# A minibinder interface on a NUDIX hydrolase

A tryptophan, with its broad aromatic ring, sits in a helix toward the C-terminal end of the target, a NUDIX hydrolase from Noviherbaspirillum sp. The binder is an 82-residue minibinder with three helices.

Target sequence: MFKKPAPVSVGIIPSSTPGHIILVERSDGGIALPGGNVDEMEDASAALNREVFEETGLELDVSQWRLFYSAITPHNKLLLFSYYPQPVALPLAFTPNDEVLRVFSAAWNTPLKFPLHETAVQKWSMGAALVPAQPACTETWLQIGEGNADGFRSDDTRHPVRDAA

Starting binder: MASERDDEYFNRQAYKLLLKASYLESSSDPEVVGRVKRSLEAMVEEMRELLARLSGEGNRELLENHLETAEKIFEEQEERER

All structures and binding effects here are computed rather than measured, and may be mistaken. Each step mutates the incumbent, the best binder so far.

## Helix 1 and the target's strands

Problem 1. With Leu18→Phe and Leu62→Phe, would the complex be more or less stable?

Solution. Far less stable, by prediction. Binder Leu18 and Leu62 rest on target strand residues Leu80 and Phe68, respectively. The variant cannot be placed reliably, so neither mutation can be singled out. The starting binder stays.

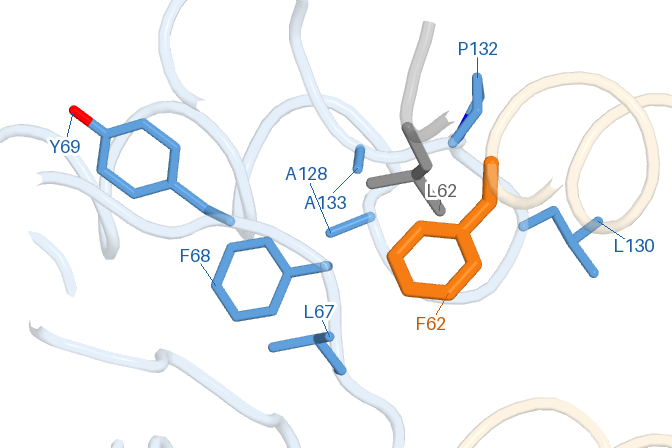
Leu62→Phe near target Leu67, Phe68 and Tyr69, with the old side chain gray, the new one orange and target residues blue. Only one of the repeated predictions is pictured each time, with dashes for its possible hydrogen bonds; the text goes by what most predictions agree on, which may be fewer bonds.

Problem 2. Asp7→Gln with Leu19→Met: good or bad for binding?

Solution. Good: predicted affinity rises, and both carry forward. Binder position 7 loses its salt bridge to target Arg66, but Met19 reaches target Val38 as well as Pro7, and binder Tyr23 gains hydrogen bonds to the target backbone. Flexible methionine may suit these loops, though its effect is not isolated.

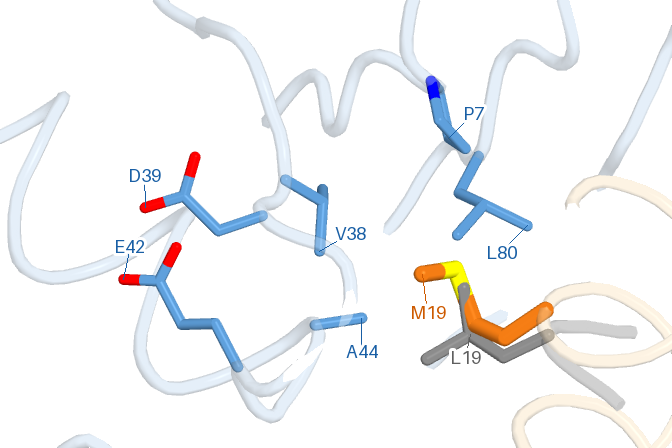
Leu19→Met near target Pro7 and Val38.

Problem 3. Is the Glu25→Met variant worse at binding than the incumbent?

Solution. No, it is predicted to be better and takes over. The salt bridge to target Lys4 gives way to packing against Ile72 and Asn76, which plausibly suits an uncharged chain. The binder shifts, bringing its Tyr15 against target Cys137 and Ile144.

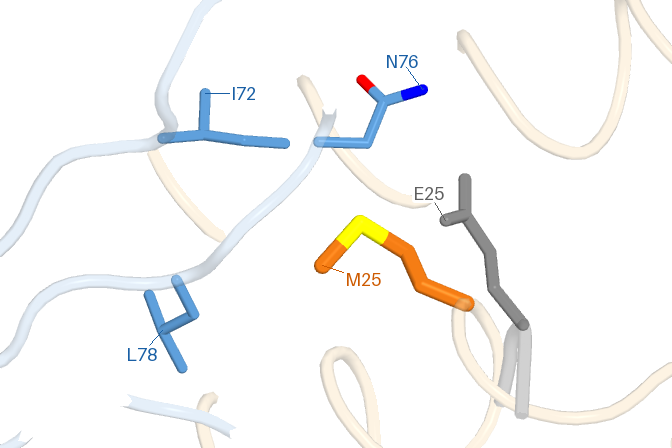
Glu25→Met near target Ile72 and Asn76, with the old binder laid onto the new pose.

Problem 4. True or false: Met19→Leu with Glu61→Ala would outperform the incumbent.

Solution. False; predicted binding is far weaker. Leu19 keeps target Pro7 but loses methionine's contacts with Trp141 and Ile144, while Ala61 gives up a salt bridge to target Lys123. Either loss could matter.

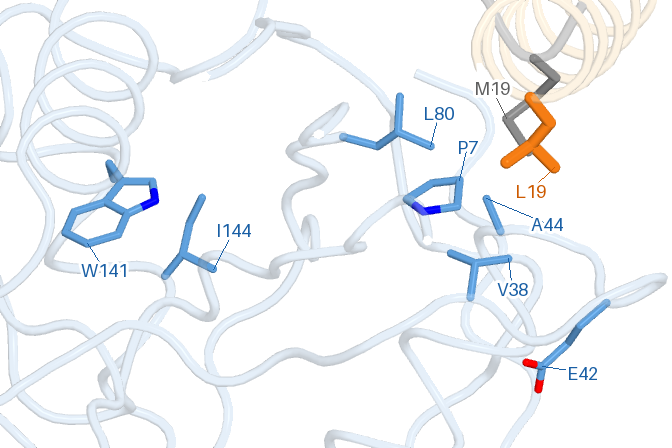
Met19→Leu near target Pro7, Trp141 and Ile144.

## Helix 3 and its neighbours

Problem 5. With Glu46→Tyr and Leu62→Phe, does the binder hold on as well as before?

Solution. No, it is expected to hold far less well. Binder Glu46, in helix 2, pairs with target Arg153, and Leu62 touches target Val131. Losing the charge pair may hurt, but there is no dependable structure to confirm it.

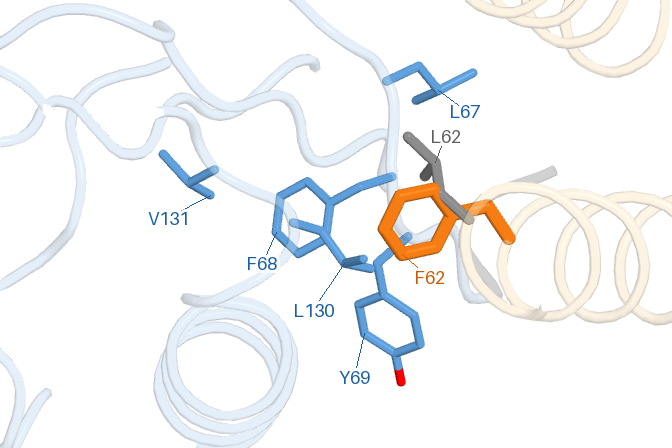
Leu62→Phe near target Phe68 and Val131.

Problem 6. Is Lys72→Arg worth synthesizing for tighter binding?

Solution. No, modelled binding is worse. Both side chains lie against target Ile72, but the binder moves, and its Lys16 loses target Ile144 and a salt bridge to Glu139. The cost may therefore arise away from the mutation.

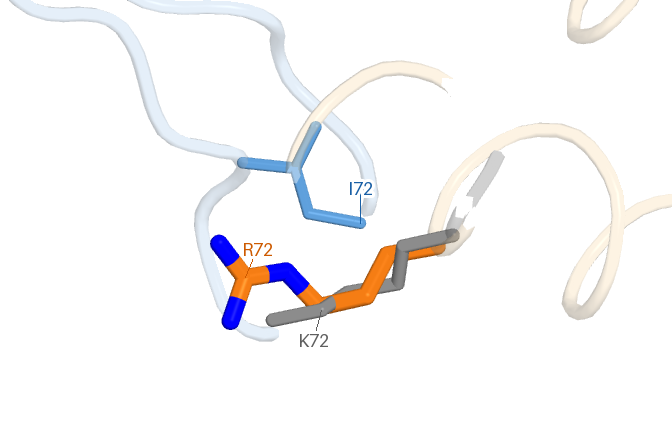
Lys72→Arg beside target Ile72.

Problem 7. Would Asn11→Tyr with Leu62→Phe make the complex more or less stable?

Solution. More stable in the prediction, and both join the incumbent. Where Asn11 only grazes a target loop, Tyr11 covers its Val131, Pro132 and Gln134. Phe62 keeps target Val131 and adds Phe68 and Gly127. The rings plausibly bury more nonpolar surface. Since Phe62 is accommodated here, steps 1 and 5 may reflect its partner mutations or surroundings.

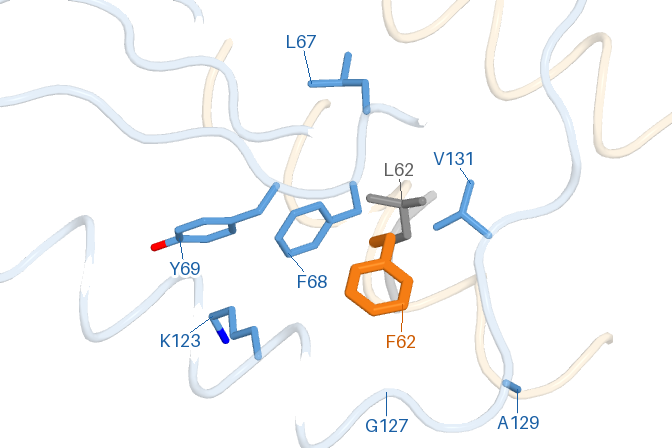
Leu62→Phe near target Phe68, Gly127 and Val131.

## Along helix 1

Problem 8. Is Tyr15→Val a good idea for binding?

Solution. No, predicted binding drops sharply. Tyr15 touches target Ala44, Leu67, Cys137 and Ile144 and hydrogen-bonds to Ala44's backbone. Valine retains only Leu67, and the binder shifts. It seems too short to span these segments.

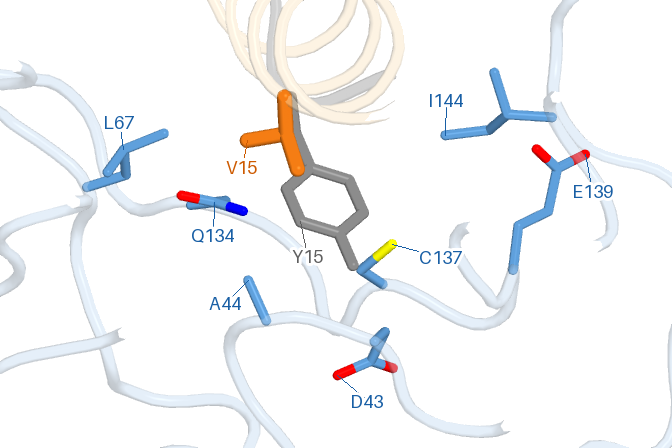
Tyr15→Val near target Ala44, Leu67, Cys137 and Ile144.

Problem 9. Does Phe10→Val bind worse than the incumbent?

Solution. Yes, far worse by computation. Neither side chain touches the target consistently, so direct contacts do not explain this. The effect may be indirect, since binder Tyr11 loses target Pro132 and binder Tyr15 loses target Leu67.

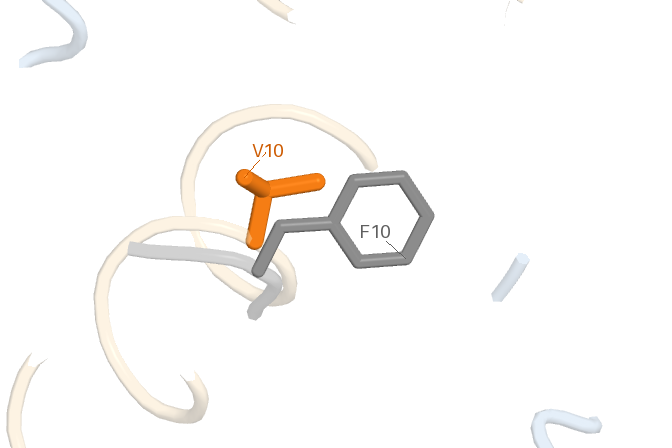
Phe10→Val, with no target residue near enough to draw.

Problem 10. True or false: Leu18→Met with Glu45→Ala would beat the incumbent.

Solution. False; it is predicted to fall far short. Leu18 nestles against target Ser70, Leu78 and Leu80, whereas Met18 meets Leu67 and Leu80 in a shifted pose. Binder position 45 makes no lasting contact either way. Leucine's branched shape may fit these strands better, but Ala45 could contribute.

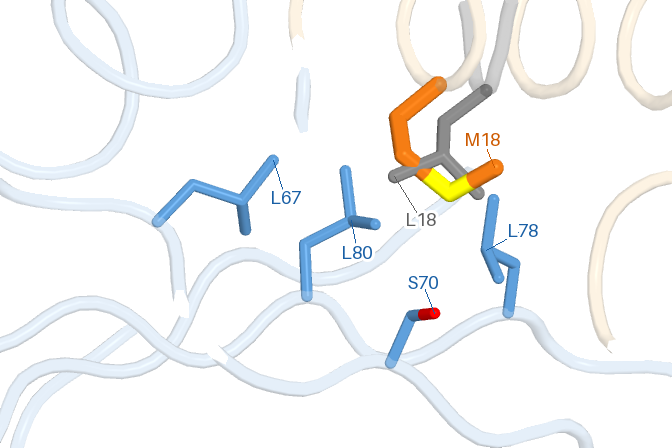
Leu18→Met near target Leu67, Ser70, Leu78 and Leu80.

Problem 11. Does Ser22→Ala with Lys72→Arg preserve the binder's grip?

Solution. Yes, predicted binding is about equal, and the incumbent stays. Ala22 keeps serine's contacts with target Pro7 and Trp141, suggesting that the hydroxyl is dispensable. Arg72 rests on target Ile72, which lysine only brushes, with no evident net gain.

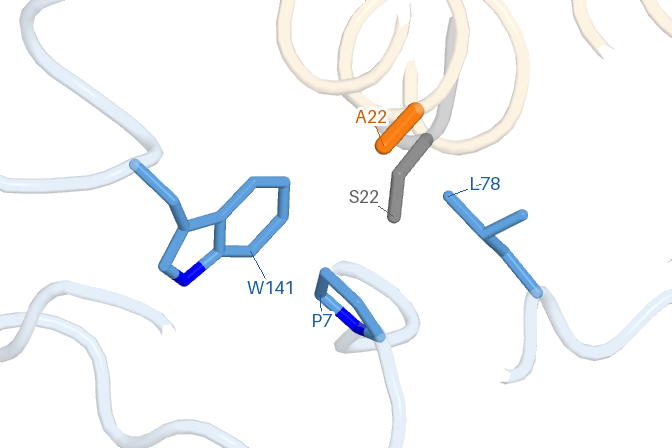
Ser22→Ala near target Pro7 and Trp141.

## The Trp141 region and the strand edge

Problem 12. Is Lys20→Phe worth making for higher affinity?

Solution. No, it is expected to bind worse. Lys20 hydrogen-bonds to the backbone of target Ile144, Gly145 and Gly147, apparently capping that helix. Phenylalanine still touches Ile144, but its ring cannot donate those bonds, and the pose changes.

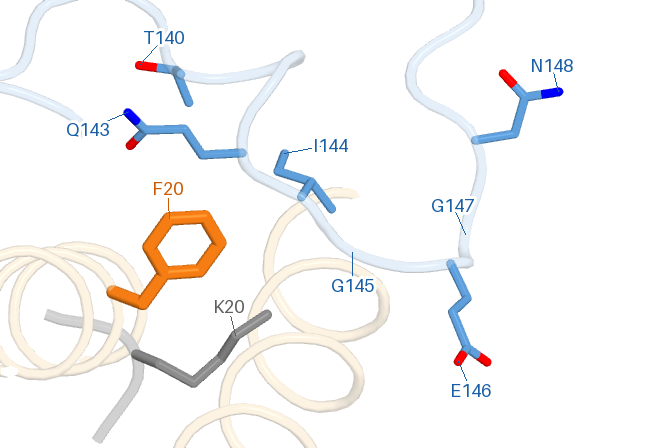
Lys20→Phe near target Ile144, Gly145 and Gly147.

Problem 13. Would Tyr9→Leu with Ile73→Val leave the complex more or less stable?

Solution. Less stable, as modelled. Leu9 loses tyrosine's hydrogen bond to the backbone of target Phe152, while Val73 preserves contact with target Ile72. The binder moves, and its Lys16 and Lys20 stop packing against target Ile144. The missing hydroxyl is a possible cause.

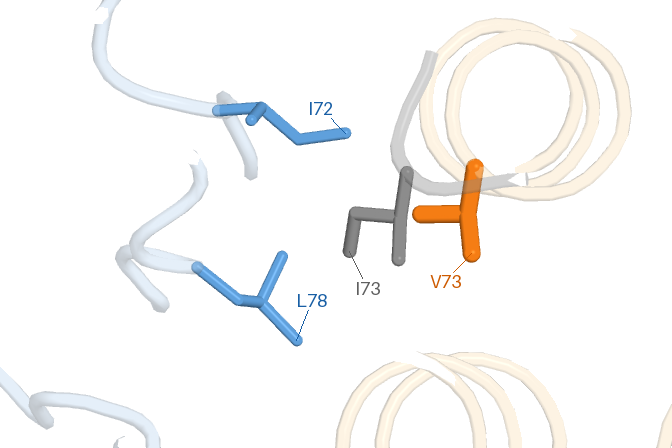
Ile73→Val near target Ile72 and Leu78.

Problem 14. Tyr11→Trp with Lys20→Phe: good or bad for binding?

Solution. Bad: computed binding falls steeply, and no trustworthy pose emerges. Phe20 again removes the amine that bonds to the target backbone. Trp11 might also crowd the target's Val131 loop, where tyrosine fits, but that is conjecture.

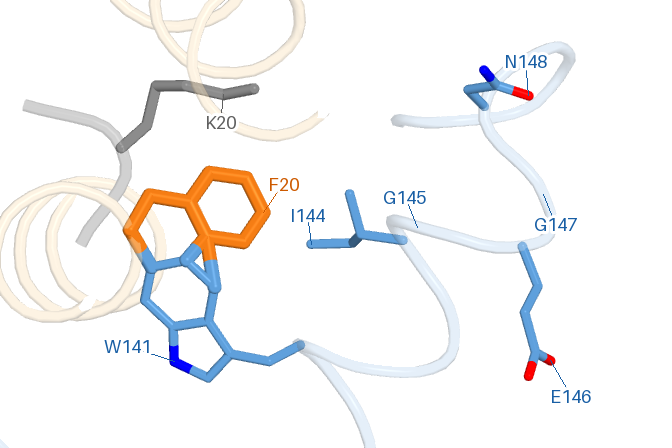
Lys20→Phe near target Trp141, Ile144 and Gly145.

Problem 15. Is Gly58→Val with Thr69→Arg worse than the incumbent?

Solution. Yes, predicted binding is much worse, and the variant's placement is uncertain. Binder Thr69 hydrogen-bonds to target Ser70 and touches Ala71, a close fit that long arginine may disrupt. Binder Gly58 has no stable target contact, but valine could strain its loop.

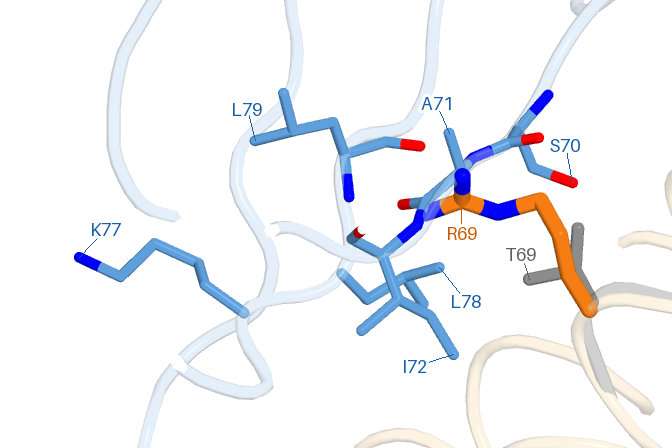
Thr69→Arg near target Ser70 and Ala71, with the variant laid onto the earlier pose.

Problem 16. True or false: Ser22→Glu with Tyr23→Asp would outperform the incumbent.

Solution. False; it is predicted to bind far worse, with no reliable arrangement. Ser22 sits against target Pro7 and Trp141, while Tyr23 lies along the Trp141 helix and hydrogen-bonds to target Glu146. Carboxylates probably suit this nonpolar patch poorly, and Glu146 may repel them.

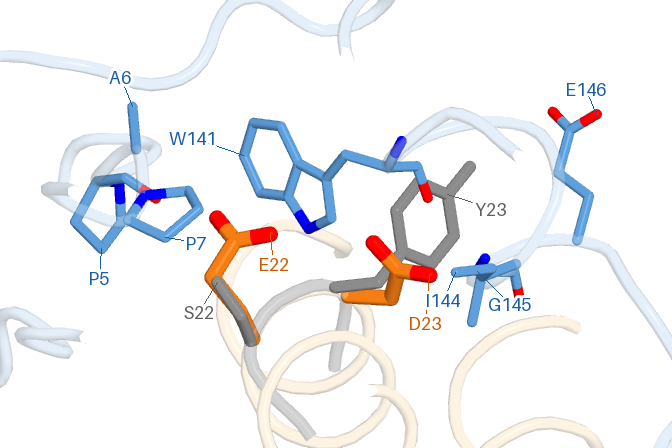
Ser22→Glu and Tyr23→Asp near target Pro7, Trp141 and Glu146, with the variant laid onto the earlier pose.

## The whole interface

The best design comes from step 7 and is predicted to bind far better than the start. It carries Asp7→Gln, Asn11→Tyr, Leu19→Met, Glu25→Met and Leu62→Phe.

Final binder: MASERDQEYFYRQAYKLLMKASYLMSSSDPEVVGRVKRSLEAMVEEMRELLARLSGEGNREFLENHLETAEKIFEEQEERER

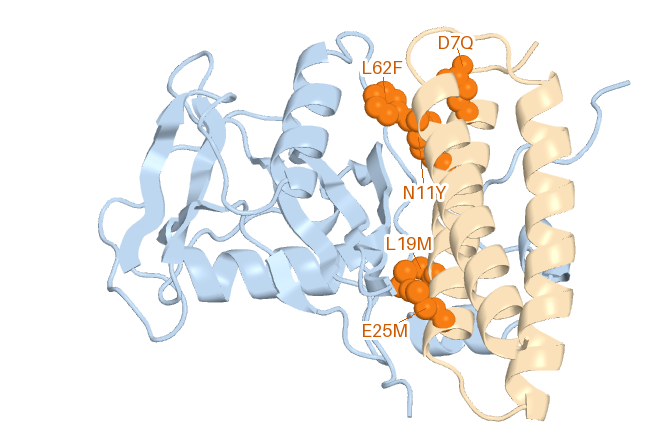
The final complex, with the target pale blue, the binder pale orange and side chains that differ from the start as orange spheres.

On binder helix 1, the predictions favor tyrosine at 15 to span target segments, lysine at 20 to bond to the target backbone, methionine over glutamate at 25, and phenylalanine at 10 despite its lack of steady contact. Paired mutations lend less direct support to tyrosines at 9, 11 and 23, leucine at 18, methionine at 19 and a small residue at 22.

On helix 3, the favored design sets Glu61 against target Lys123 and Phe62 against target Phe68, while binder Asn65, His66 and Thr69 hydrogen-bond to target Ser70.

The predictions disfavor shrinking the aromatic residues of helix 1 or removing hydrogen-bond donors aimed at the target backbone. More tentatively, they argue against acids beside target Trp141 and a long, charged side chain at binder position 69.